Mutating a minibinder against an Enterobacterales adhesin

The target was an adhesin from Enterobacterales. Its binding site consisted mostly of loops and strands, with several lysines among polar and nonpolar side chains.

Target sequence: MTTNNGLVYKSNPKHTPGQIGYHHNAGTEPKNSIELFGNSVASGKKRYALDSNGNVHQFTNTNDGTWHWSGSTGDKSAALSKSDVPSDVKKKLGLPGKWR

The starting design was a helical minibinder of 93 residues: SREERKRKLLIDELSSLVEQLKKVKNPDKEQVITSVSFTYYGYDVDTSALRRLLGKEVRPGDDAIAVLVKRMKKLKTAKEFIELIKEIVKALQ

Computed backbone of the complex, before any changes:
């Protein structure tokens, strides 16, 4: 699916209940993931978006140029910790450098 | 040890996928391939073990995960997916 930022988006089944590969500890893709992705900022092969609750969401590029949600700081999974968010991303999103 | 934690998460999630595949006769092939490849990319796990597993299928400069996807696209049965995913788990350990 091509999003409003011109990039192609496709979900990872591990984040969707009922799909093959689903893992309850992997985190659940938010219902507004495509909106978040559309407003995301780039850092290398990752993109990041800040949600209205102050959580950062990560998206990852793949071999065919398709992007997927790969975790958030608001998720109990270890997929994305606050320390994993790059400094350049914190600056672009308006977050303090010591943000935890 | 952040890299070690991500490697362990990848191992755990691939092992869980193996257990799910044991319960399904005709798995959704696209979901299996996507779950494996996107998770590998998402954790940024070093691909050296995967390159050794795939051997000559991976040429210098290739994206090893992309090569893995091409190999998985040739598989047809849950058993074939289980066998390959188990080999990946073993190589990561």
């Amino acid at each position: 699916m091509t999003t409003n930022n011109g990039l192609v988006y496709k979900s990872n089944p591990k984040h969707t209940p009922g799909q093959i590969g689903y893992h309850h500890n992997a985190g659940t893709e938010p219902k507004n993931s495509i909106e978040l992705f559309g407003n995301s900022v780039a850092s290398g092969k990752k993109r990041y978006a800040l949600d209205s609750n102050g959580n950062v969401h990560q998206f990852t590029n793949t071999n065919d140029g398709t992007w997927h949600w790969s975790g958030s700081t608001g998720d109990k999974s270890a997929a994305l910790s606050k320390s994993d968010v790059p400094s350049d991303v914190k600056k672009k999103l308006g977050l303090p450098g010591k943000w935890r | 040890s952040r890299e070690e934690r991500k490697r362990k998460l990848l191992i755990d999630e691939l092992s869980s996928l193996v257990e799910q595949l044991k319960k399904v006769k005709n798995p959704d092939k696209e979901q299996v391939i996507t779950s494996v490849s996107f998770t590998y990319y998402g954790y940024d796990v070093d691909t050296s073990a995967l390159r050794r597993l795939l051997g000559k299928e991976v040429r210098p400069g290739d994206d090893a995960i992309a090569v893995l996807v091409k190999r998985m696209k040739k598989l047809k049965t849950a058993k074939e997916f289980i066998e390959l995913i188990k080999e990946i788990v073993k190589a990561l350990q």

The binder's second helix made most of the starting contacts, meeting the target's loop from Ser11 to Lys14 and the strand residues Lys10, Lys46, Thr62 and His68. Its first helix reached target Gly21 to His23 and Asp84. All structures and binding changes here were computed from predicted interfaces, and none was measured. Each variant was made from, and compared with, the best design so far, called the incumbent. Mutated residues always belong to the binder.

1. The Gln31 to Glu, Phe38 to Tyr variant was a keeper, predicted to bind the target better. In the second helix, Glu31 lay against target Pro13, Gln19 and Ile20 just as the glutamine had. Tyr38 kept the ring's place among target Lys10, Ser11, Asn12, Thr62 and His68, though it no longer packed against Thr66. Binder Arg5 also gained a salt bridge to target Asp84. A hydroxyl plausibly suited the ring's polar surroundings, but neither mutation could be credited alone. Both were carried forward.

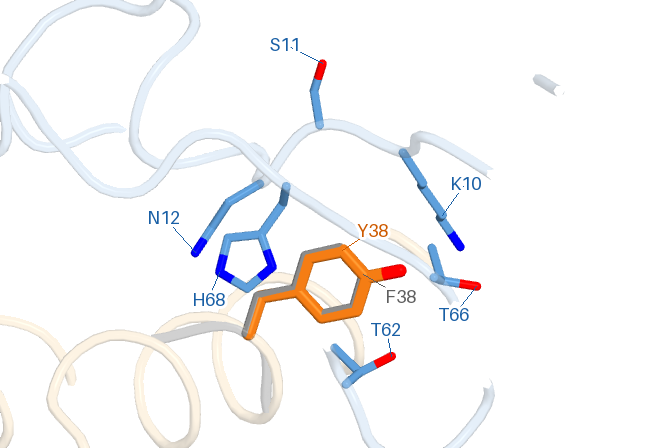
Phe38 to Tyr, with the old side chain gray, the new one orange and target residues including Lys10, Thr62 and His68 blue. Dashes in these pictures mark polar contacts in a single prediction; the discussion ignores those that don't recur across predictions.

2. Gln20 to Trp with Thr34 to Glu was classed as strongly affinity-reducing in the prediction. Gln20, in the first helix, had hydrogen-bonded to the backbone of target Gly21 and Tyr22, while Thr34, in the second, had bonded to target Lys10 and touched Pro13. The variant could not be placed reliably, so its contacts were unknown. Tryptophan may have been too bulky to replace the amide.

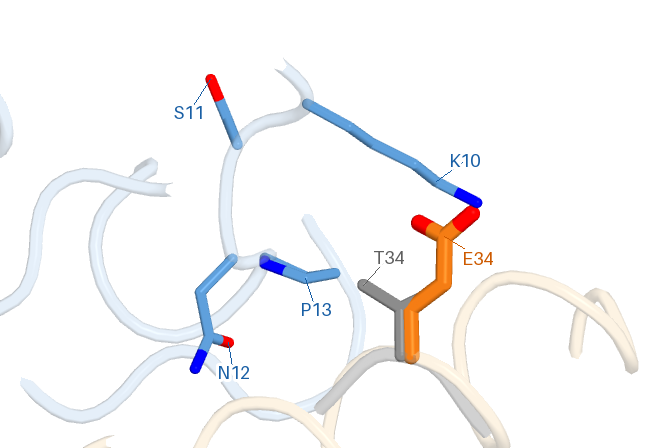
Thr34 to Glu, with the variant laid onto the incumbent's pose, beside target Lys10 to Pro13.

3. When it came to Glu13 to Met with Gly42 to Phe, predicted binding got far worse, and no dependable complex emerged. Glu13, in the first helix, had formed a salt bridge with target Lys14, which methionine cannot do. Gly42, late in the second helix, had bonded through its backbone to target Lys46, a close approach that a ring could have obstructed.

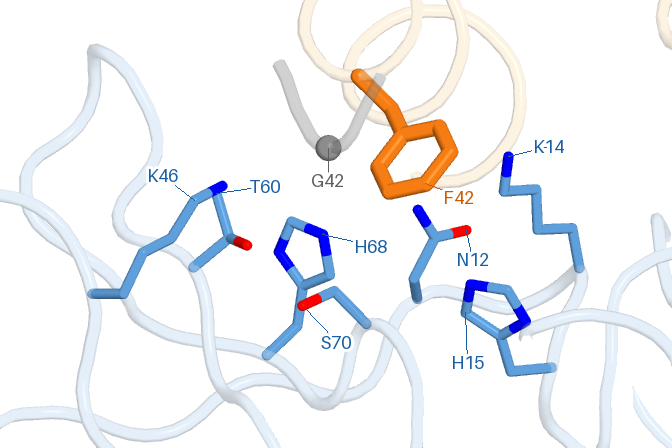
Gly42 to Phe, with target residues including Lys14, Lys46 and His68.

4. The Glu31 to Gln, Ser35 to Ala variant was one to keep, with better modelled binding. The restored Gln31 stayed against target Pro13 and Ile20, but hydrogen-bonded to Gln19 instead of the Ile20 backbone. One turn along, Ser35 had only grazed the target, and Ala35 likewise just brushed Asn12 and Pro13. Binder Tyr41 gained a bond to the backbone of target Asn63. Alanine may have steadied the helix, although its effect was not isolated. This became the incumbent.

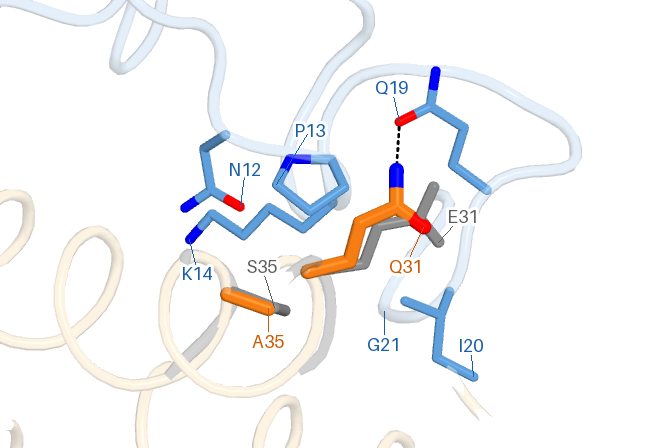
Glu31 to Gln and Ser35 to Ala, with target Asn12, Pro13, Gln19 and Ile20.

5. Gly42 to Met with Val69 to Leu was computed to be strongly affinity-reducing, and gave no trustworthy pose. Val69, in the fourth helix, had scarcely reached target Asn63. I suspected crowding where the Gly42 backbone met target Lys46, even with a flexible side chain, but leucine could also have disturbed the binder's own packing.

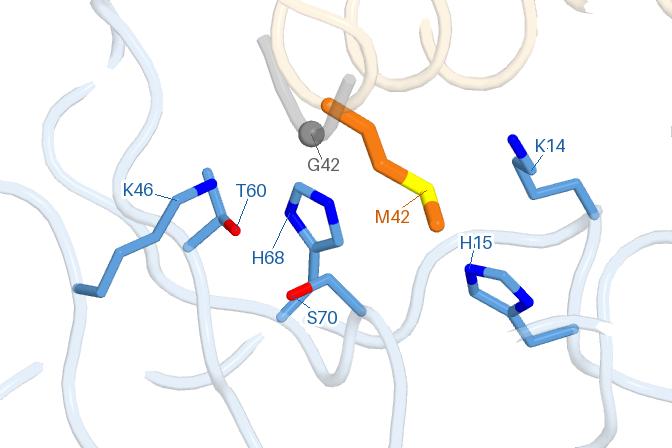
Gly42 to Met, with target Lys46, Thr60, His68 and Ser70.

6. With Arg5 to Lys and Val69 to Phe, expected binding fell sharply, and the binder's placement became uncertain. Arg5, in the first helix, had only skimmed target Ala78, as Val69 had Asn63. Such faint contacts did not explain the loss.

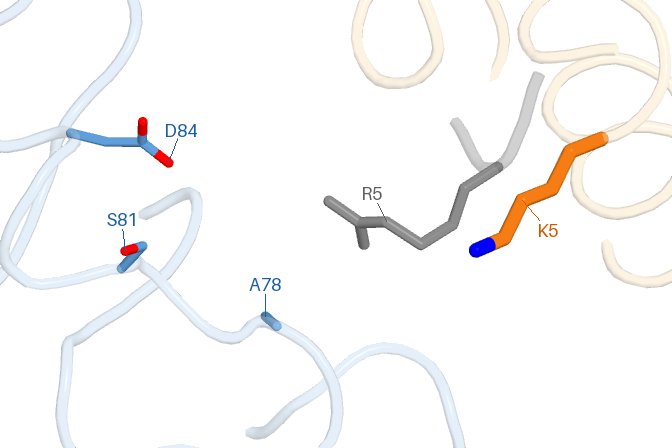
Arg5 to Lys, with target Ala78, Ser81 and Asp84.

7. The Thr39 to Ser variant earned its place, being predicted to bind better. Serine kept the threonine's hydrogen bonds from the second helix to target Asn12 and Lys14, and still rested against Lys14. Binder Glu13 gained packing against that lysine, while Arg2 lost its packing against target Asp84 and Tyr41 its bond to Asn63. Removing a methyl group may have eased the fit against the loop while preserving the hydroxyl. Ser39 joined the incumbent.

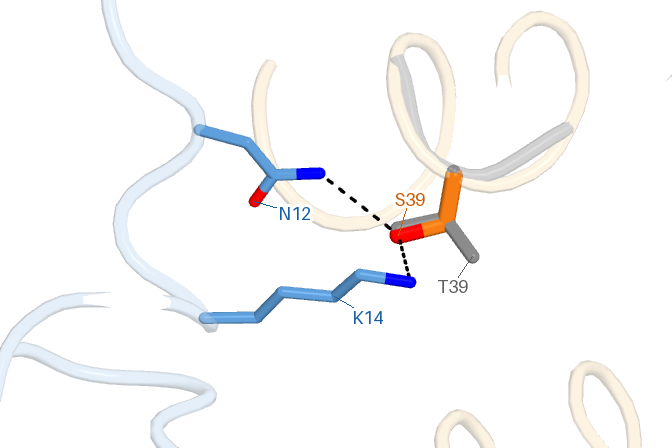
Thr39 to Ser, with target Asn12 and Lys14.

8. Gln20 to Met with Gln31 to Asn was classed by the model as strongly affinity-reducing. Asn31 reproduced the glutamine's contacts. Met20 lay against target Ile20, Gly21 and Tyr22 but lost the hydrogen bonds to their loop's backbone. Binder Leu17 and Leu21 also came away from target Ile20, and Arg2 lost its bond to target Ser83. The likeliest reading was that nonpolar contact at position 20 could not replace an amide facing exposed backbone.

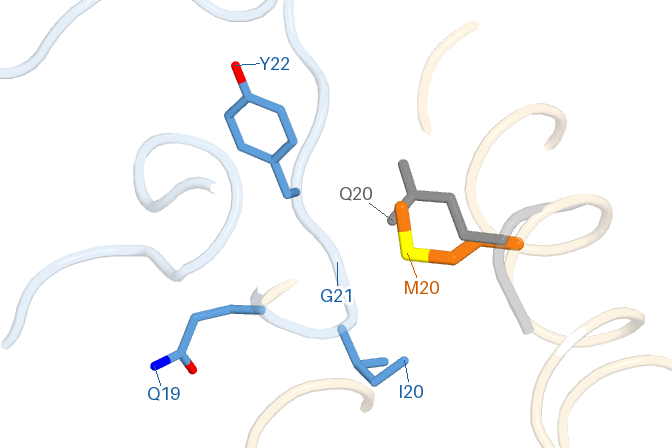
Gln20 to Met, with target Gln19, Ile20, Gly21 and Tyr22.

9. As for Glu13 to Val with Tyr38 to Ser, predicted binding got far worse, with no convincing bound arrangement. Valine could not retain the salt bridge to target Lys14. Tyr38 had spanned the target's loop and strands, by now also hydrogen-bonding to Thr66, and serine was presumably too short to fill that space. Either loss might have sufficed.

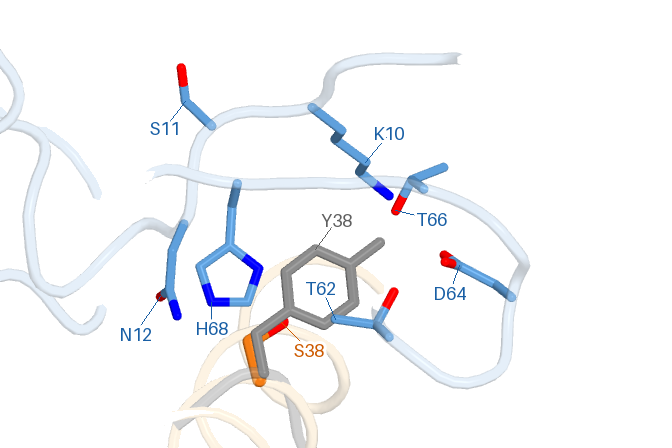
Tyr38 to Ser, with target Lys10, Asn12, Thr62, Thr66 and His68.

10. The Arg5 to Tyr, Tyr38 to Arg variant was one to drop, modelled as binding far worse. Tyr5 made no lasting contact, whereas Arg5 had by then been bonded to the backbone of target Ala78. Arg38 gained a salt bridge to target Asp64 and a bond to the Lys10 backbone, but left Ser11 and Thr62 and brought its positive charge close to that of Lys10. Repulsion and lost packing may have outweighed the new polar contacts.

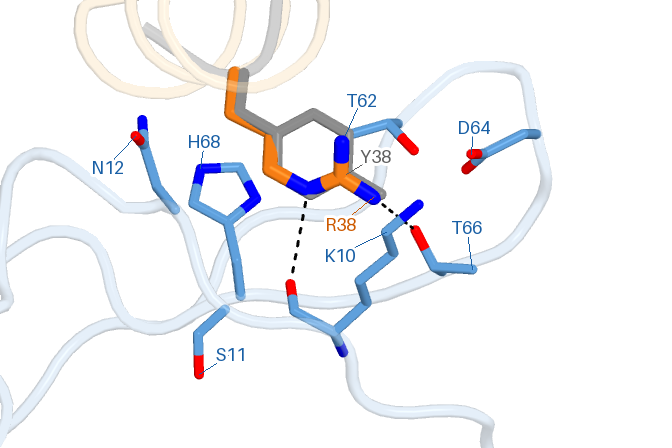
Tyr38 to Arg, with target Lys10, Asp64, Thr66 and His68.

11. Thr34 to His fell into the affinity-reducing class of predictions. Histidine kept the threonine's contact with target Pro13 and added Lys10, while binder Tyr38 gained a hydrogen bond to target Asp64. These gains did not account for the decline, though the ring may have fitted awkwardly beside the lysine.

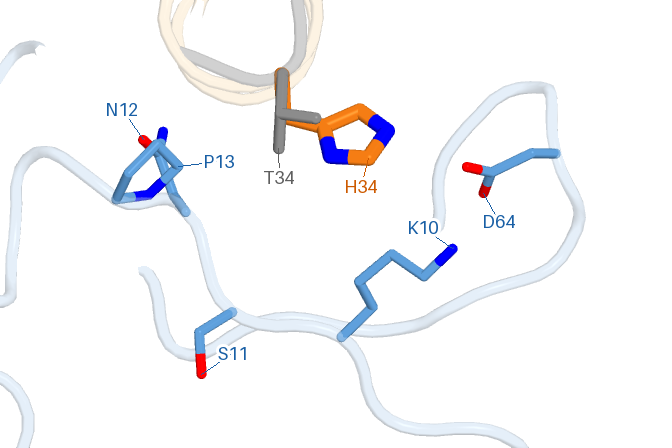
Thr34 to His, with target Lys10, Pro13 and Asp64.

12. For Gln20 to Met with Tyr43 to Lys, computed binding got far worse, and the complex could not be modelled with confidence. Methionine again removed the amide that bonded to the target's backbone. Tyr43, ending the second helix, had hydrogen-bonded to target Lys14 and leaned on Ala79, so a lysine there probably set like charges together.

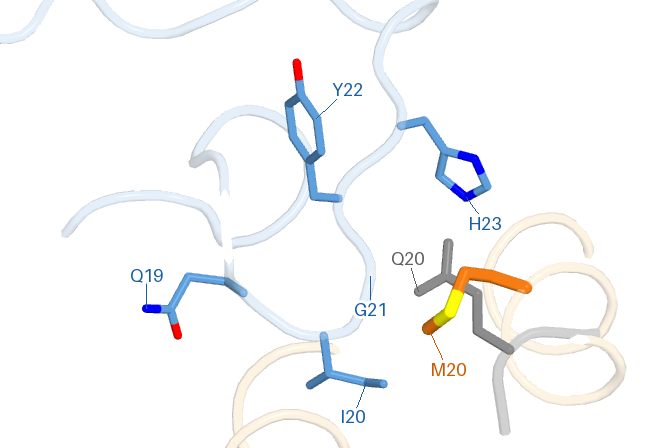
Gln20 to Met, with the target stretch from Gln19 to His23.

13. The Lys6 to Arg variant brought no real gain or loss in predicted binding. Lys6, in the first helix, had hardly met target Ala79 and Asp84, whereas arginine formed a salt bridge with Asp84. That aspartate was already paired with binder Arg2, so another partner perhaps added little. The incumbent kept Lys6.

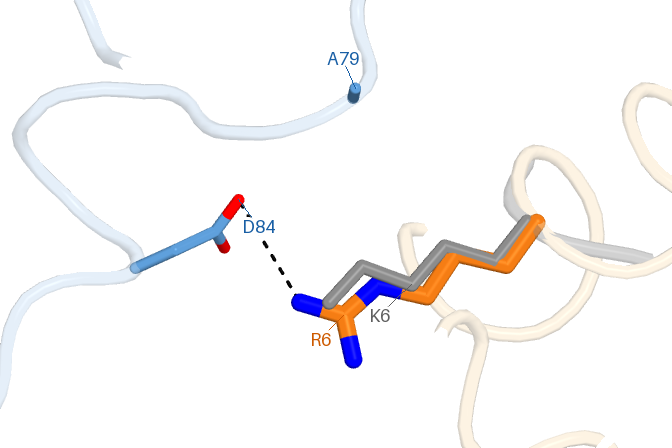
Lys6 to Arg, with target Ala79 and Asp84.

14. Tyr41 to Ala with Asp44 to Glu was predicted to be strongly affinity-reducing. Alanine gave up the ring's packing against target Thr62 and Asn63, leaving only a glancing touch on Asn63. In the loop after the second helix, Glu44 lost the aspartate's salt bridge to target Lys46 and merely brushed Lys45, suggesting that length mattered as well as charge. Binder Tyr38 also lost its backbone bond to target His68, and new contacts from Gln31 and Tyr38 did not compensate.

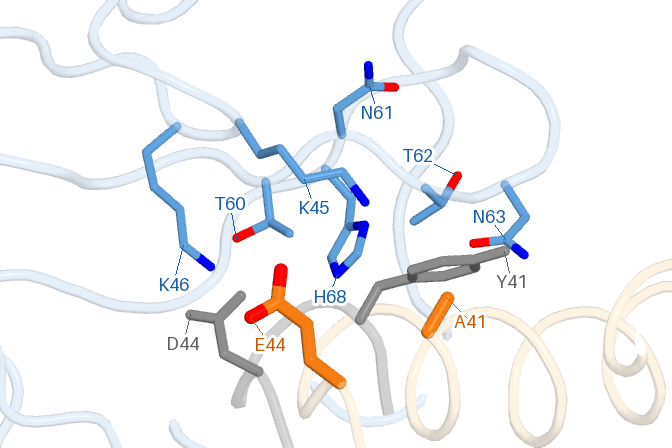
Tyr41 to Ala and Asp44 to Glu, with target Lys45, Lys46, Thr62 and Asn63.

15. When it came to Ala35 to His with Ser39 to Ala, modelled binding got far worse, leaving no reliable pose. Ala39 lacked the hydroxyl for bonding to target Asn12 and Lys14, while His35 added bulk beside the same loop. Both could have contributed.

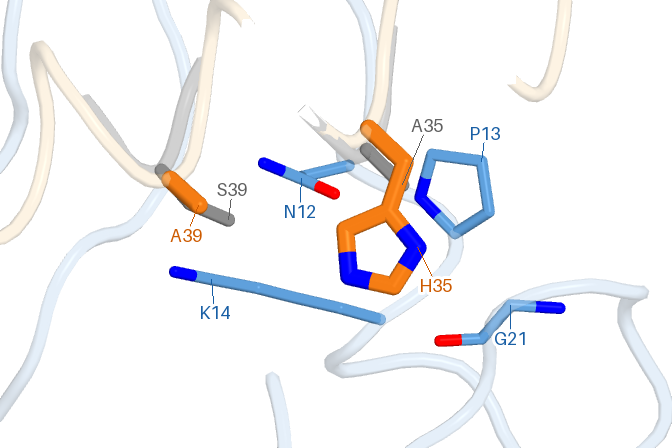
Ala35 to His and Ser39 to Ala, with target Asn12, Pro13, Lys14 and Gly21.

16. The Gly42 to Tyr variant was a discard, expected to bind far worse. It could not be positioned with confidence, and here there was no accompanying mutation to blame. Together with the phenylalanine and methionine variants, this suggested that the backbone's approach to target Lys46 left no room for a large side chain.

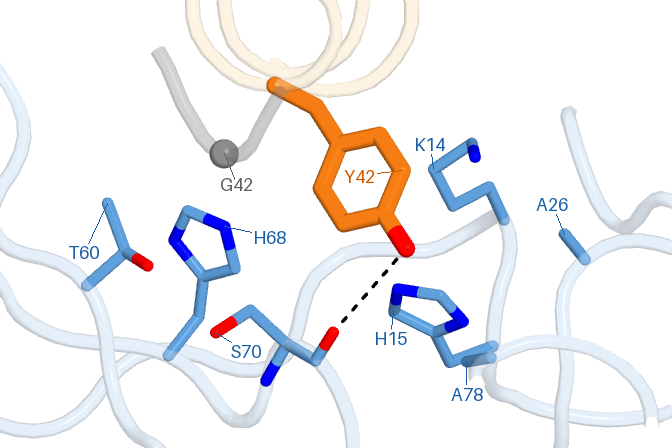
Gly42 to Tyr, with target Lys14, His15, Thr60, His68 and Ser70.

17. Arg5 to Gln with Ala35 to Phe was classed as affinity-reducing in the prediction. Gln5 lost the arginine's hold on target Ala78. Phe35 reached target Lys14 and Gly21, but the first helix shed other contacts: Arg2 with target Ser83, Glu13 with His23, and Gln20 with Tyr22. The ring may have wedged that helix away, although the mutation at position 5 could have shared the blame.

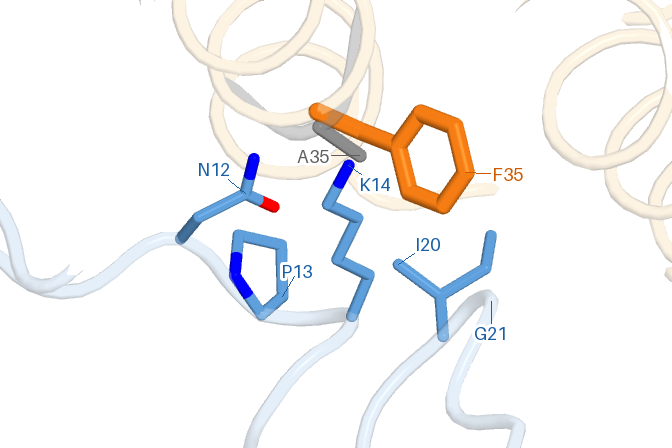
Ala35 to Phe, with target Pro13, Lys14, Ile20 and Gly21.

The best design overall was variant 7, predicted to bind far better than the start, with a confidently modelled interface. It carried Ser35 to Ala, Phe38 to Tyr and Thr39 to Ser, position 31 having returned to glutamine.

Final sequence: SREERKRKLLIDELSSLVEQLKKVKNPDKEQVITAVSYSYYGYDVDTSALRRLLGKEVRPGDDAIAVLVKRMKKLKTAKEFIELIKEIVKALQ

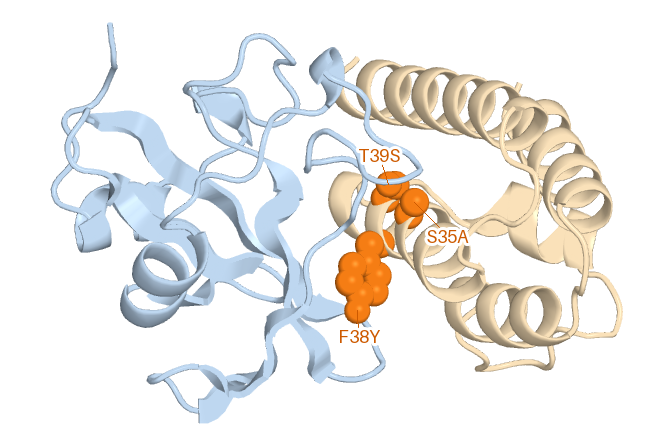
The final complex, with the target pale blue, the binder pale orange and the side chains that differ from the start as orange spheres.

The predictions favored a second helix that fitted closely against the target, mixing aromatic and small side chains. Tyr38 spanned the loop and strands, Tyr41 covered target Thr62 and Asn63, and Thr34, Ala35, Ser39 and Gly42 kept the rest of that face low. The target's lysines were met by acids and hydroxyls: Lys10 by binder Glu30, Lys14 by Glu13, Ser39 and Tyr43, and Lys46 by Asp44. The target loop around Ile20 was best served by amides at binder positions 20 and 31, with nonpolar packing from Leu17, Leu21 and Val32.

The evidence was cleanest for serine over threonine at 39, threonine over histidine at 34 and glycine over tyrosine at 42; the other preferences rested on paired mutations or contacts alone. The predictions argued against bulk at 34, 35 or 42, positive charge at 38 or 43, and giving up the rings at 38 and 41 or the amide at 20. They rewarded small adjustments that preserved the fit, and an added contact did not by itself mean better predicted binding.